# Fitting a nanobody to the polar surface of a DUF3055 protein

How does a binder grip a surface that water already suits? The site considered here, on a DUF3055 domain-containing protein from Paenibacillaceae, mixes charged side chains, a glutamine and exposed backbone with a few hydrophobic patches. Every polar group that a nanobody covers gives up some contact with water and needs a well-placed partner in return.

The target's sequence is: MFEHLYDEAEQANVNFIGCISERARYDFSIIYSKHFFGKPLVVCMQTGRSGVVGVEDLDNVDYIQNMFHITDSKIGEDLAALLKLRISGVGMTDQY

The starting nanobody is: DVQLVESGGGLVQPGGSLRLSCAASGFISSINVMGWFRQAPGKEREFIGAIFLGTGYPYYAVSEKGRFTISRDNSKNTLYLQMNSLRPEDTAVYYCAAKNPEDNNIGPEDYDYWGQGTLVTVSS

Predicted structure:
Amino acid sequence: MFEHLYDEAEQANVNFIGCISERARYDFSIIYSKHFFGKPLVVCMQTGRSGVVGVEDLDNVDYIQNMFHITDSKIGEDLAALLKLRISGVGMTDQY
Amino acid sequence: DVQLVESGGGLVQPGGSLRLSCAASGFISSINVMGWFRQAPGKEREFIGAIFLGTGYPYYAVSEKGRFTISRDNSKNTLYLQMNSLRPEDTAVYYCAAKNPEDNNIGPEDYDYWGQGTLVTVSS
Repeated sequence: MFEHLYDEAEQANVNFIGCISERARYDFSIIYSKHFFGKPLVVCMQTGRSGVVGVEDLDNVDYIQNMFHITDSKIGEDLAALLKLRISGVGMTDQY
Repeated sequence: DVQLVESGGGLVQPGGSLRLSCAASGFISSINVMGWFRQAPGKEREFIGAIFLGTGYPYYAVSEKGRFTISRDNSKNTLYLQMNSLRPEDTAVYYCAAKNPEDNNIGPEDYDYWGQGTLVTVSS
């Protein structure tokens, strides 16, 4: 039998971005919540793979490729750049 | 081994609707993605959309603009393609396809299993 450690709700800002090339399609949810301690949770909606990703993490393309099982480095570079632009965009996060 | 069998193709008038079915059998525990492709005469096989079986998330080619809907039944062994507002340019052989790889690739070369296809003809 499980006991609750917490059971709470919050209103959260969620951004969606869909991107497609001739080789692949990725749809991401970018979720900002107090549970993620200042970095958003990025979810690939196709696979359910996810990770807490800050702007500095997106400079490491290998890290992004491993997180989302991206085997093509060109796709990894393009997606990391696209996510970085979205996450670091002024007015999108208003991070303190 | 995995077998995919399409059904539901036929002749339909422009503006009409048609629902295609794809029944999967055999070693179905090995597949993670099921999808639909089509091939019009003289053209390359074209991605329509797919569904990731683990998440149930459907996704589509940009060209569809919401006319087609992918769904599956409660058993998860049957995939559907609901086609609405059909046009003569939708005339093609429609293929069900499936793959094991846990990637987001949409090319026909990325799919491991294929049905025989079902012909859809949209003509007045």

All structures and binding outcomes here are computed predictions, and none comes from an assay. Residues are numbered sequentially along each chain, without an antibody numbering scheme. Each variant is built from and compared with the template, meaning the best design so far, and its substitutions are carried forward only if predicted binding improves.

## The CDR2 and CDR3 loops

What happens when F52->N exchanges an aromatic ring in the binder's CDR2 for a small amide? Predicted binding is improved, and this variant becomes the template. The phenylalanine rests against target Q46 and T47, whereas the asparagine stays against Q46 and hydrogen bonds to its backbone. Elsewhere, binder N104 settles against Q46, while binder Y57 loses its hydrogen bond to target D27, and binder E109 and D110 lose their salt bridges to target R23. Giving the target loop's backbone a polar partner may help outweigh those losses.

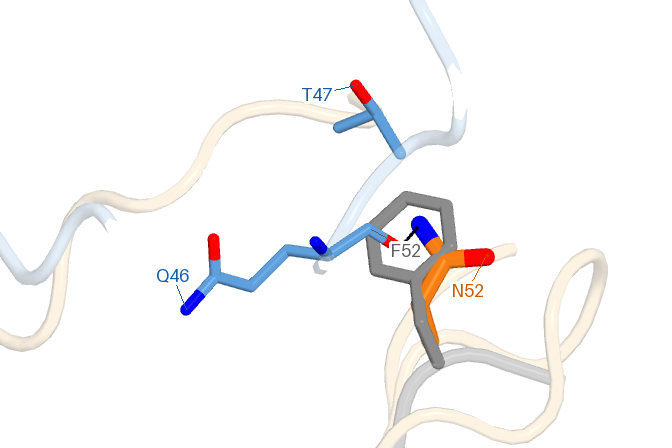
F52->N is shown beside target Q46 and T47, with the old side chain gray, the new one orange and the target's residues blue. Dashes in these pictures mark polar contacts in a single prediction; only those that persist from model to model count as bonds in the text.

How does the binder respond to rings in both loops, with N52->H in CDR2 and N104->W and G107->Y in CDR3? Predicted binding is greatly reduced, and the variant cannot be placed reliably on the target. In the template, binder N104 hydrogen bonds to the backbone of target R25 and to Q46 while lying against Y26. Tryptophan may be too large for that niche, though any of the substitutions could contribute.

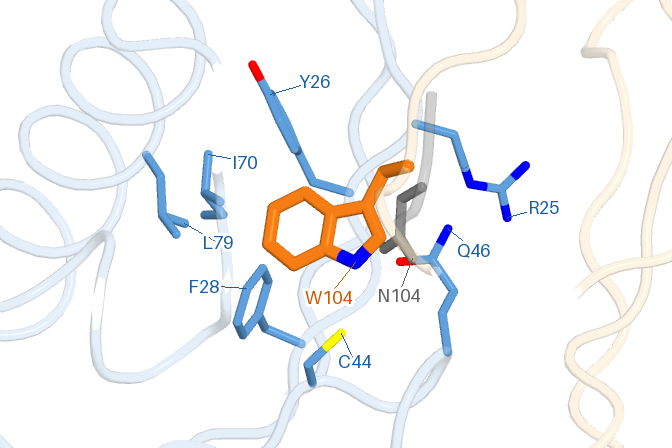
N104->W is shown among target residues including R25, Y26, C44 and Q46.

Does the smaller side chain of Y59->T suit CDR2? It reduces predicted binding. Threonine still touches target R25 and Q46, as tyrosine does, and binder Y57 even regains its hydrogen bond to target D27. The contacts alone do not explain the loss, but a short side chain probably covers those long target residues less fully.

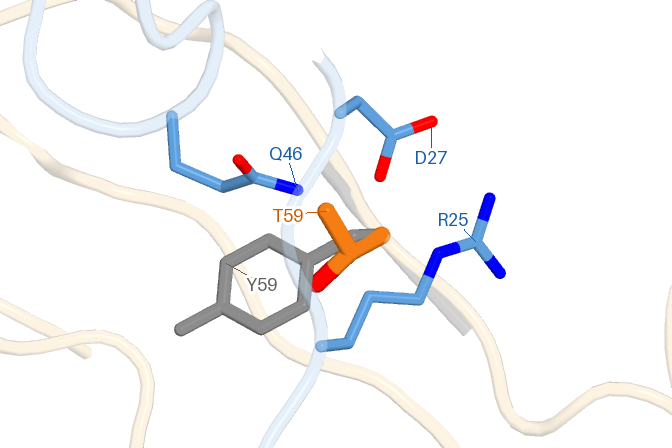
Y59->T appears with target R25, D27 and Q46.

What about aliphatic side chains, with Y59->L in CDR2 and G107->I in CDR3? Predicted binding is sharply reduced, with no dependable model of the complex. Leucine replaces the ring lying on target R25 and Q46, and isoleucine adds branched bulk where glycine only grazes target R23. Either could disturb the fit.

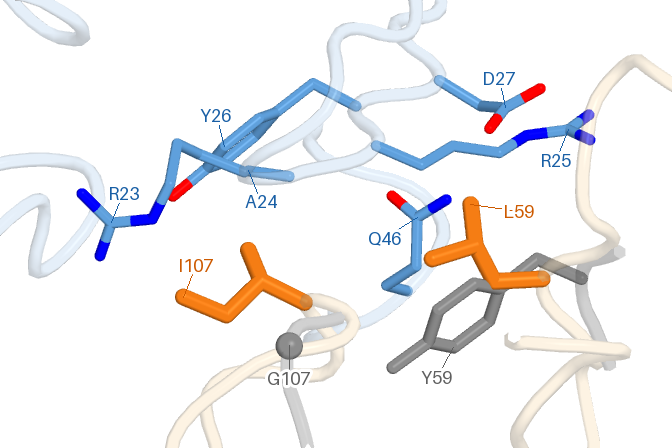
Y59->L and G107->I are laid onto the template's pose, near target R23, R25 and Q46.

Suppose N52->Y in CDR2 accompanies N104->E and G107->Q in CDR3: how do these longer polar groups fare? They greatly reduce predicted binding, and no convincing bound arrangement emerges. Both replaced asparagines hydrogen bond to the target's backbone in the template. Such bonds depend on reach and direction, and a glutamate side chain cannot donate one as an amide does, although its share of the loss is unknown.

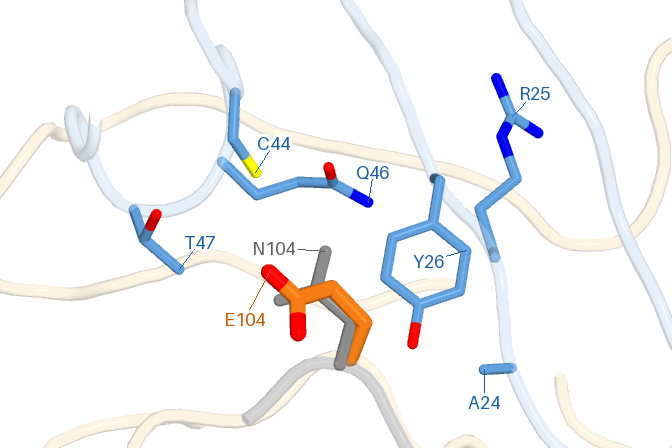
N104->E is drawn with nearby target residues including R25, Y26 and Q46.

What follows if N52->F restores the original CDR2 ring while G107->D adds an acid to CDR3? A large reduction in predicted binding follows. Binder F52 again lies on target Q46 and T47 without the backbone hydrogen bond, and binder D107 only brushes target R23, forming no salt bridge. Undoing the earlier gain probably explains part of the drop, and the aspartate may add to it.

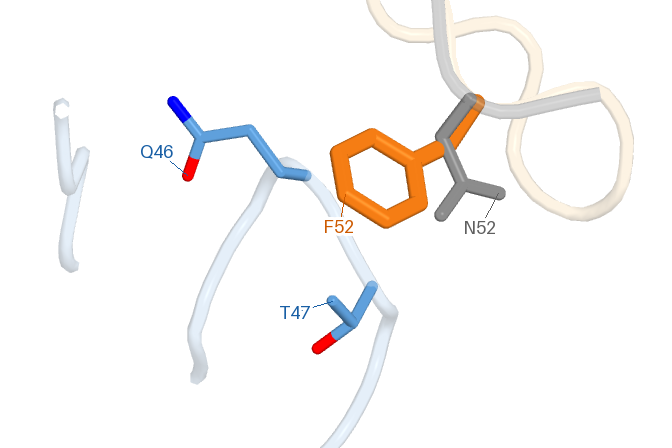
N52->F is shown next to target Q46 and T47.

Does it matter if Y59->F removes just a hydroxyl from CDR2? Predicted binding is reduced. Phenylalanine retains the contacts with target R25 and Q46, and the tyrosine shows no hydrogen bond to the target, so the cause is unclear. Together with the threonine result, this suggests that the position prefers ring and hydroxyl combined.

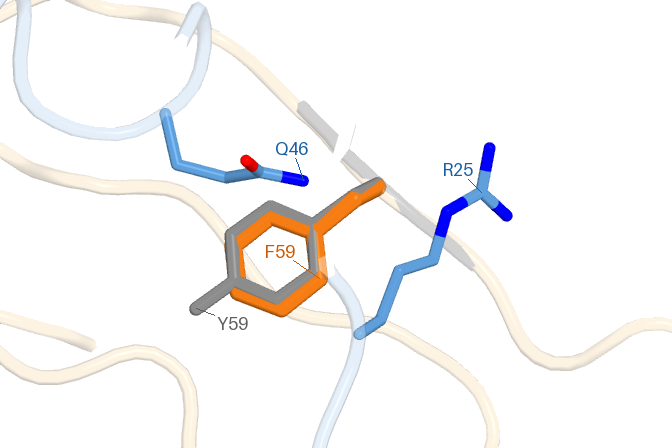
Y59->F appears beside target R25 and Q46.

What comes of pairing Y57->M in CDR2 with N104->G in CDR3? Predicted binding is strongly reduced. Methionine keeps the tyrosine's contact with target M45 but gives up D27 and Q46. Glycine still bonds through its backbone to target R25, and now Y26, but has no side chain to offer Q46. Binder T55 also lets go of target Q46 and T47, so the pair seems to loosen the hold on that whole loop.

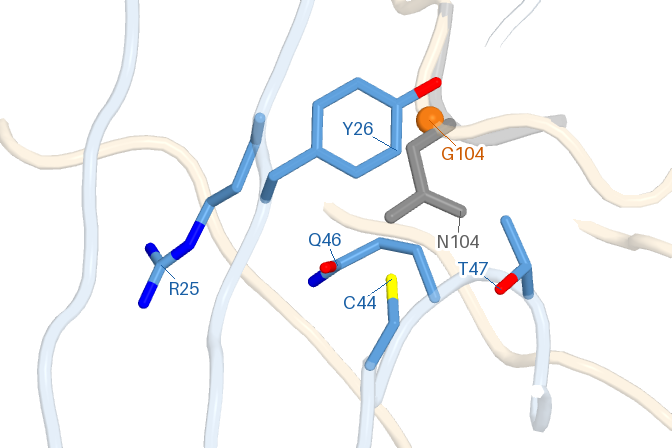
N104->G is shown with target R25, Y26, C44, Q46 and T47.

## The middle of CDR3

Is the binder sensitive to D103->N, which removes a charge while preserving shape? Predicted binding is essentially unchanged, so the template keeps D103. Aspartate and asparagine both merely skim target H69, which suggests that this charge contributes little.

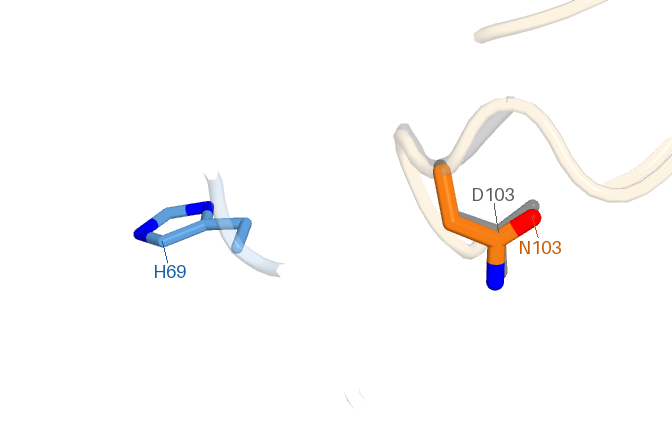
D103->N is drawn near target H69.

How does a larger, aromatic side chain fare in I106->Y? Predicted binding is reduced. Isoleucine nestles against target I20, E22, R23 and A24, with a main-chain hydrogen bond to R23. Tyrosine keeps all of these, reaches target R25 and bonds to the backbone of S21. The loss is not evident from the contacts, though strain or the cost of burying a hydroxyl might offset the additions.

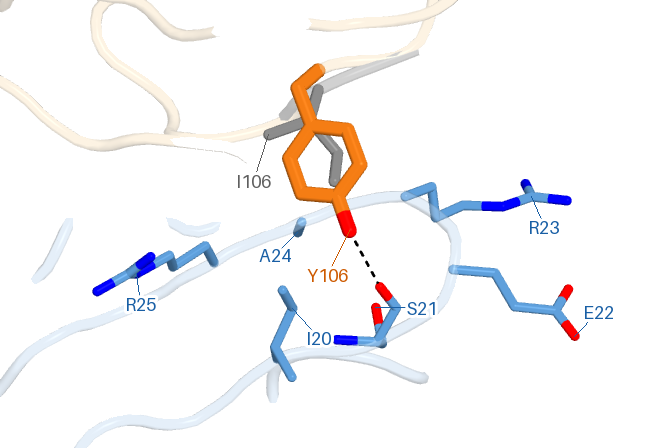
I106->Y is shown along the target stretch from I20 to R25.

What does N104->R do as a lone substitution? It greatly reduces predicted binding and leaves the binder's placement uncertain. Here position 104 is isolated. The short amide of asparagine fits among target R25, Y26 and Q46, and a long, charged arginine probably cannot reproduce that geometry. A need for this precise fit is also consistent with the tryptophan, glutamate and glycine variants.

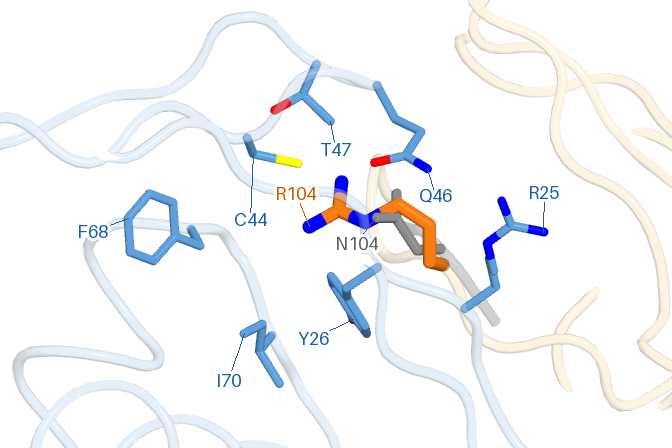
N104->R appears among target residues including R25, Y26, Q46 and I70.

## The flanks of the interface

What is the effect of Y57->E in CDR2 together with E102->Y and N105->W in CDR3? Predicted binding is much reduced, and the complex cannot be modelled with confidence. Glutamate replaces a ring that lies against target D27, M45 and Q46, so repulsion from D27 is plausible. The new CDR3 rings replace residues that only lightly touch the target, and their effects cannot be separated out.

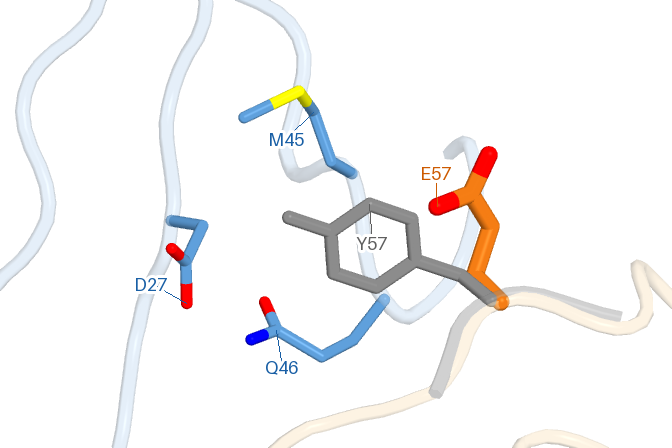
Y57->E is laid onto the template's pose beside target D27, M45 and Q46.

And if CDR2 is left alone while N105->W is paired with E102->S? Again predicted binding is greatly reduced, without a trustworthy bound structure. In the template, binder E102 grazes target T47, and binder N105 sits loosely by target R23, A24, T71 and I75. The tryptophan shared with the previous variant is a suspect, but neither variant tests it alone.

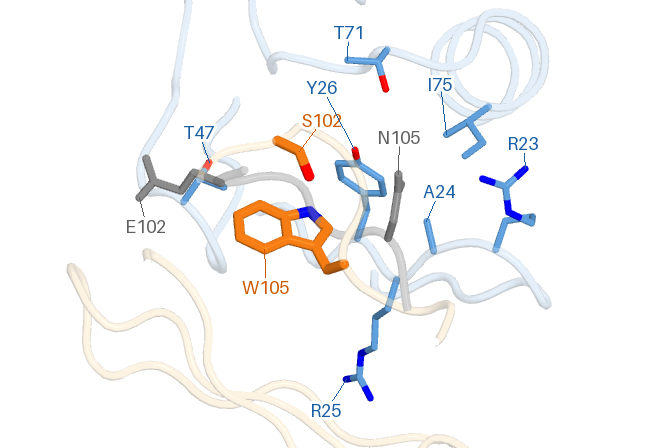
N105->W and E102->S are overlaid on the template's pose, near target residues including R23, A24, T47 and I75.

Where does trimming CDR3 with D103->T and N105->G lead? It leads to a steep reduction in predicted binding. Threonine loses the faint contact with target H69, and glycine stays near target R23 and A24 but no longer reaches T71 or I75. Such light contacts hardly explain so large a drop, and a change in loop shape or flexibility may be involved.

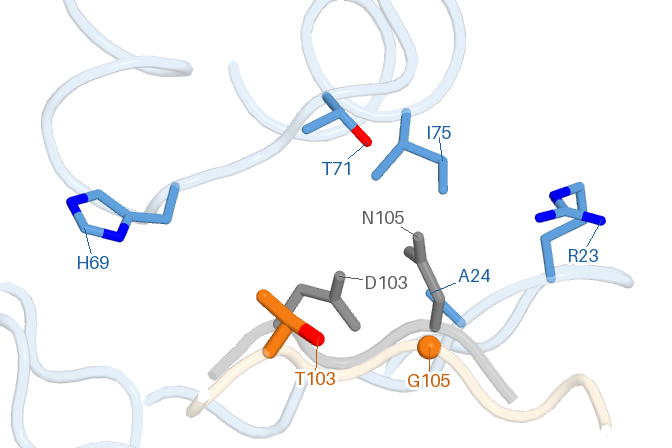
N105->G and D103->T are shown with target R23, A24, H69, T71 and I75.

How do T55->S and Y59->P in CDR2 combine with G107->S in CDR3? Predicted binding is severely reduced. Binder S55 loses the threonine's hydrogen bond to the backbone of target Q46, proline loses the tyrosine's contacts, and binder S107 only skims target E22 and R23. In the binder's framework, Y60 and V62 also release target R25 and I20. Proline may distort this stretch of backbone, which would explain why its neighbours are affected.

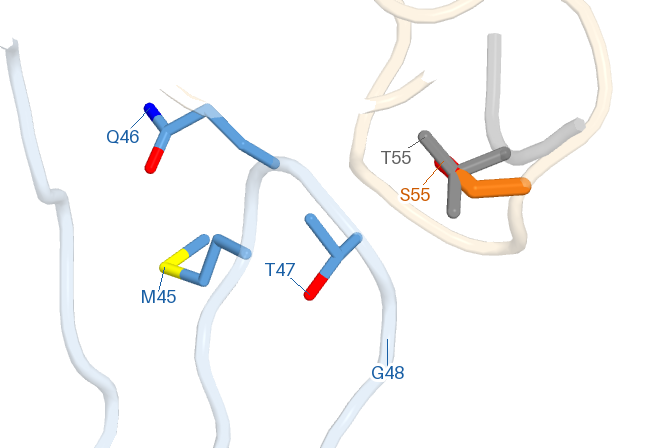
T55->S appears beside target M45, Q46, T47 and G48.

What if E102->D shortens an acid in CDR3 while G107->T adds a small branched side chain? Predicted binding is improved, and both substitutions join N52 in the template. Where glutamate only brushes target T47, aspartate forms a salt bridge with target R49 and hydrogen bonds to it through its own backbone. Threonine rests against target R23, which glycine scarcely reaches. Either change may supply the gain, but the aspartate illustrates that a shorter side chain can be better placed for an ion pair.

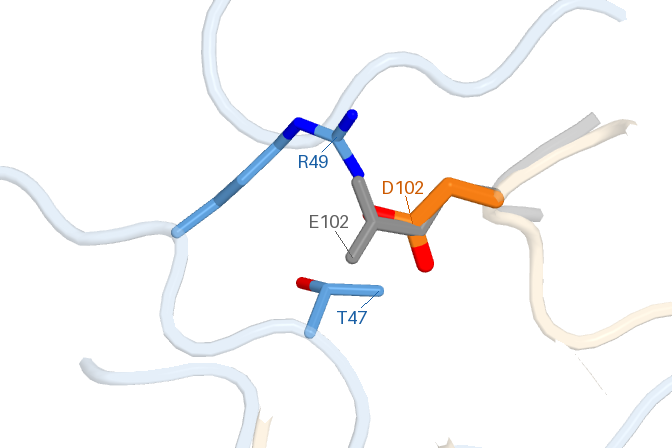
E102->D is drawn with target T47 and R49.

What results from I28->T and N32->K in CDR1, along with N105->Y in CDR3? The combination improves predicted binding and becomes the template. Unlike the loosely placed asparagine, tyrosine lies against target R23, A24 and I75, and hydrogen bonds to T71 and to the backbone of T71 and D72. Binder D110 also recovers its salt bridge with target R23. Neither CDR1 position makes lasting contact before or after, so the contacts point toward the tyrosine, although the variant does not isolate it.

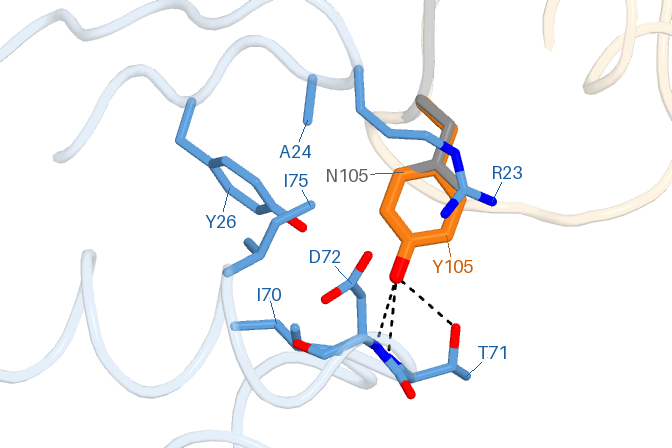
N105->Y is shown among target residues including R23, A24, T71, D72 and I75.

How does this template take Y57->F in CDR2 with N104->G and T107->D in CDR3? Predicted binding is greatly reduced. Aspartate gains a salt bridge with target R23, but phenylalanine cannot make the hydrogen bond to target D27 that Y57 has in this template. Binder positions 55, 57 and 104 all lose target Q46, echoing the earlier variant with glycine at 104. The new ion pair apparently cannot compensate for that lost network.

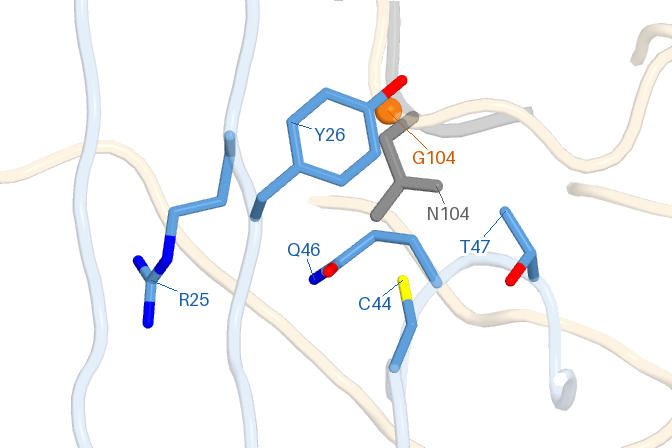
N104->G appears with target R25, Y26, C44, Q46 and T47.

## The whole interface

The best design carries I28->T, N32->K, F52->N, E102->D, N105->Y and G107->T. Its predicted binding is greatly improved over the start, and its interface is modelled with confidence.

Its sequence is: DVQLVESGGGLVQPGGSLRLSCAASGFTSSIKVMGWFRQAPGKEREFIGAINLGTGYPYYAVSEKGRFTISRDNSKNTLYLQMNSLRPEDTAVYYCAAKNPDDNYITPEDYDYWGQGTLVTVSS

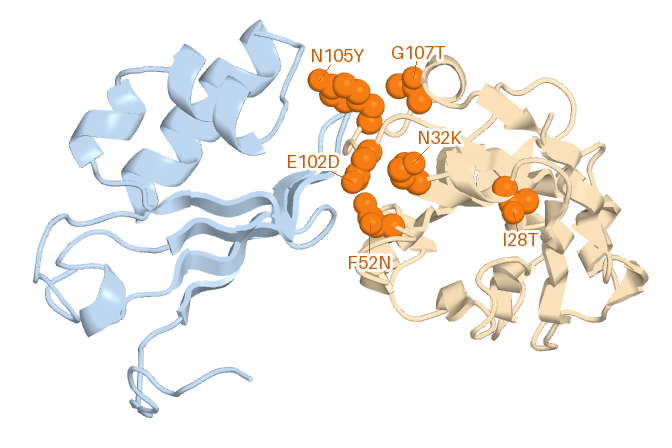
The final complex shows the target in pale blue and the binder in pale orange, with side chains that differ from the start as orange spheres.

So what does this target want from a binder? The predictions favor a closely fitted polar network around target Q46 and the backbone of R25. On the binder, that means short amides at 52 and 104, threonine at 55, and tyrosines at 57 and 59. Single substitutions support the choices at 52, 59 and 104, while those at 55 and 57 rest on contacts and combined changes. The binder's framework adds a backbone hydrogen bond from Y60 and hydrophobic contact from V62.

Around this centre, the predictions favor a short acid at binder position 102 facing target R49, a tyrosine at 105 reaching target T71, D72 and I75, and isoleucine at 106 against target I20. Binder T107 and D110 meet target R23 with a small side chain and a negative charge, respectively.

The predictions disfavor lengthening or removing the side chain at binder position 104, dropping the ring or hydroxyl at 59, and placing tyrosine at 106. Variants with a ring at 52, or with tryptophan or glycine at 105, also fare poorly, mostly in combination with other substitutions. An added contact does not ensure better predicted binding, and every improvement here leaves the network around target Q46 in place.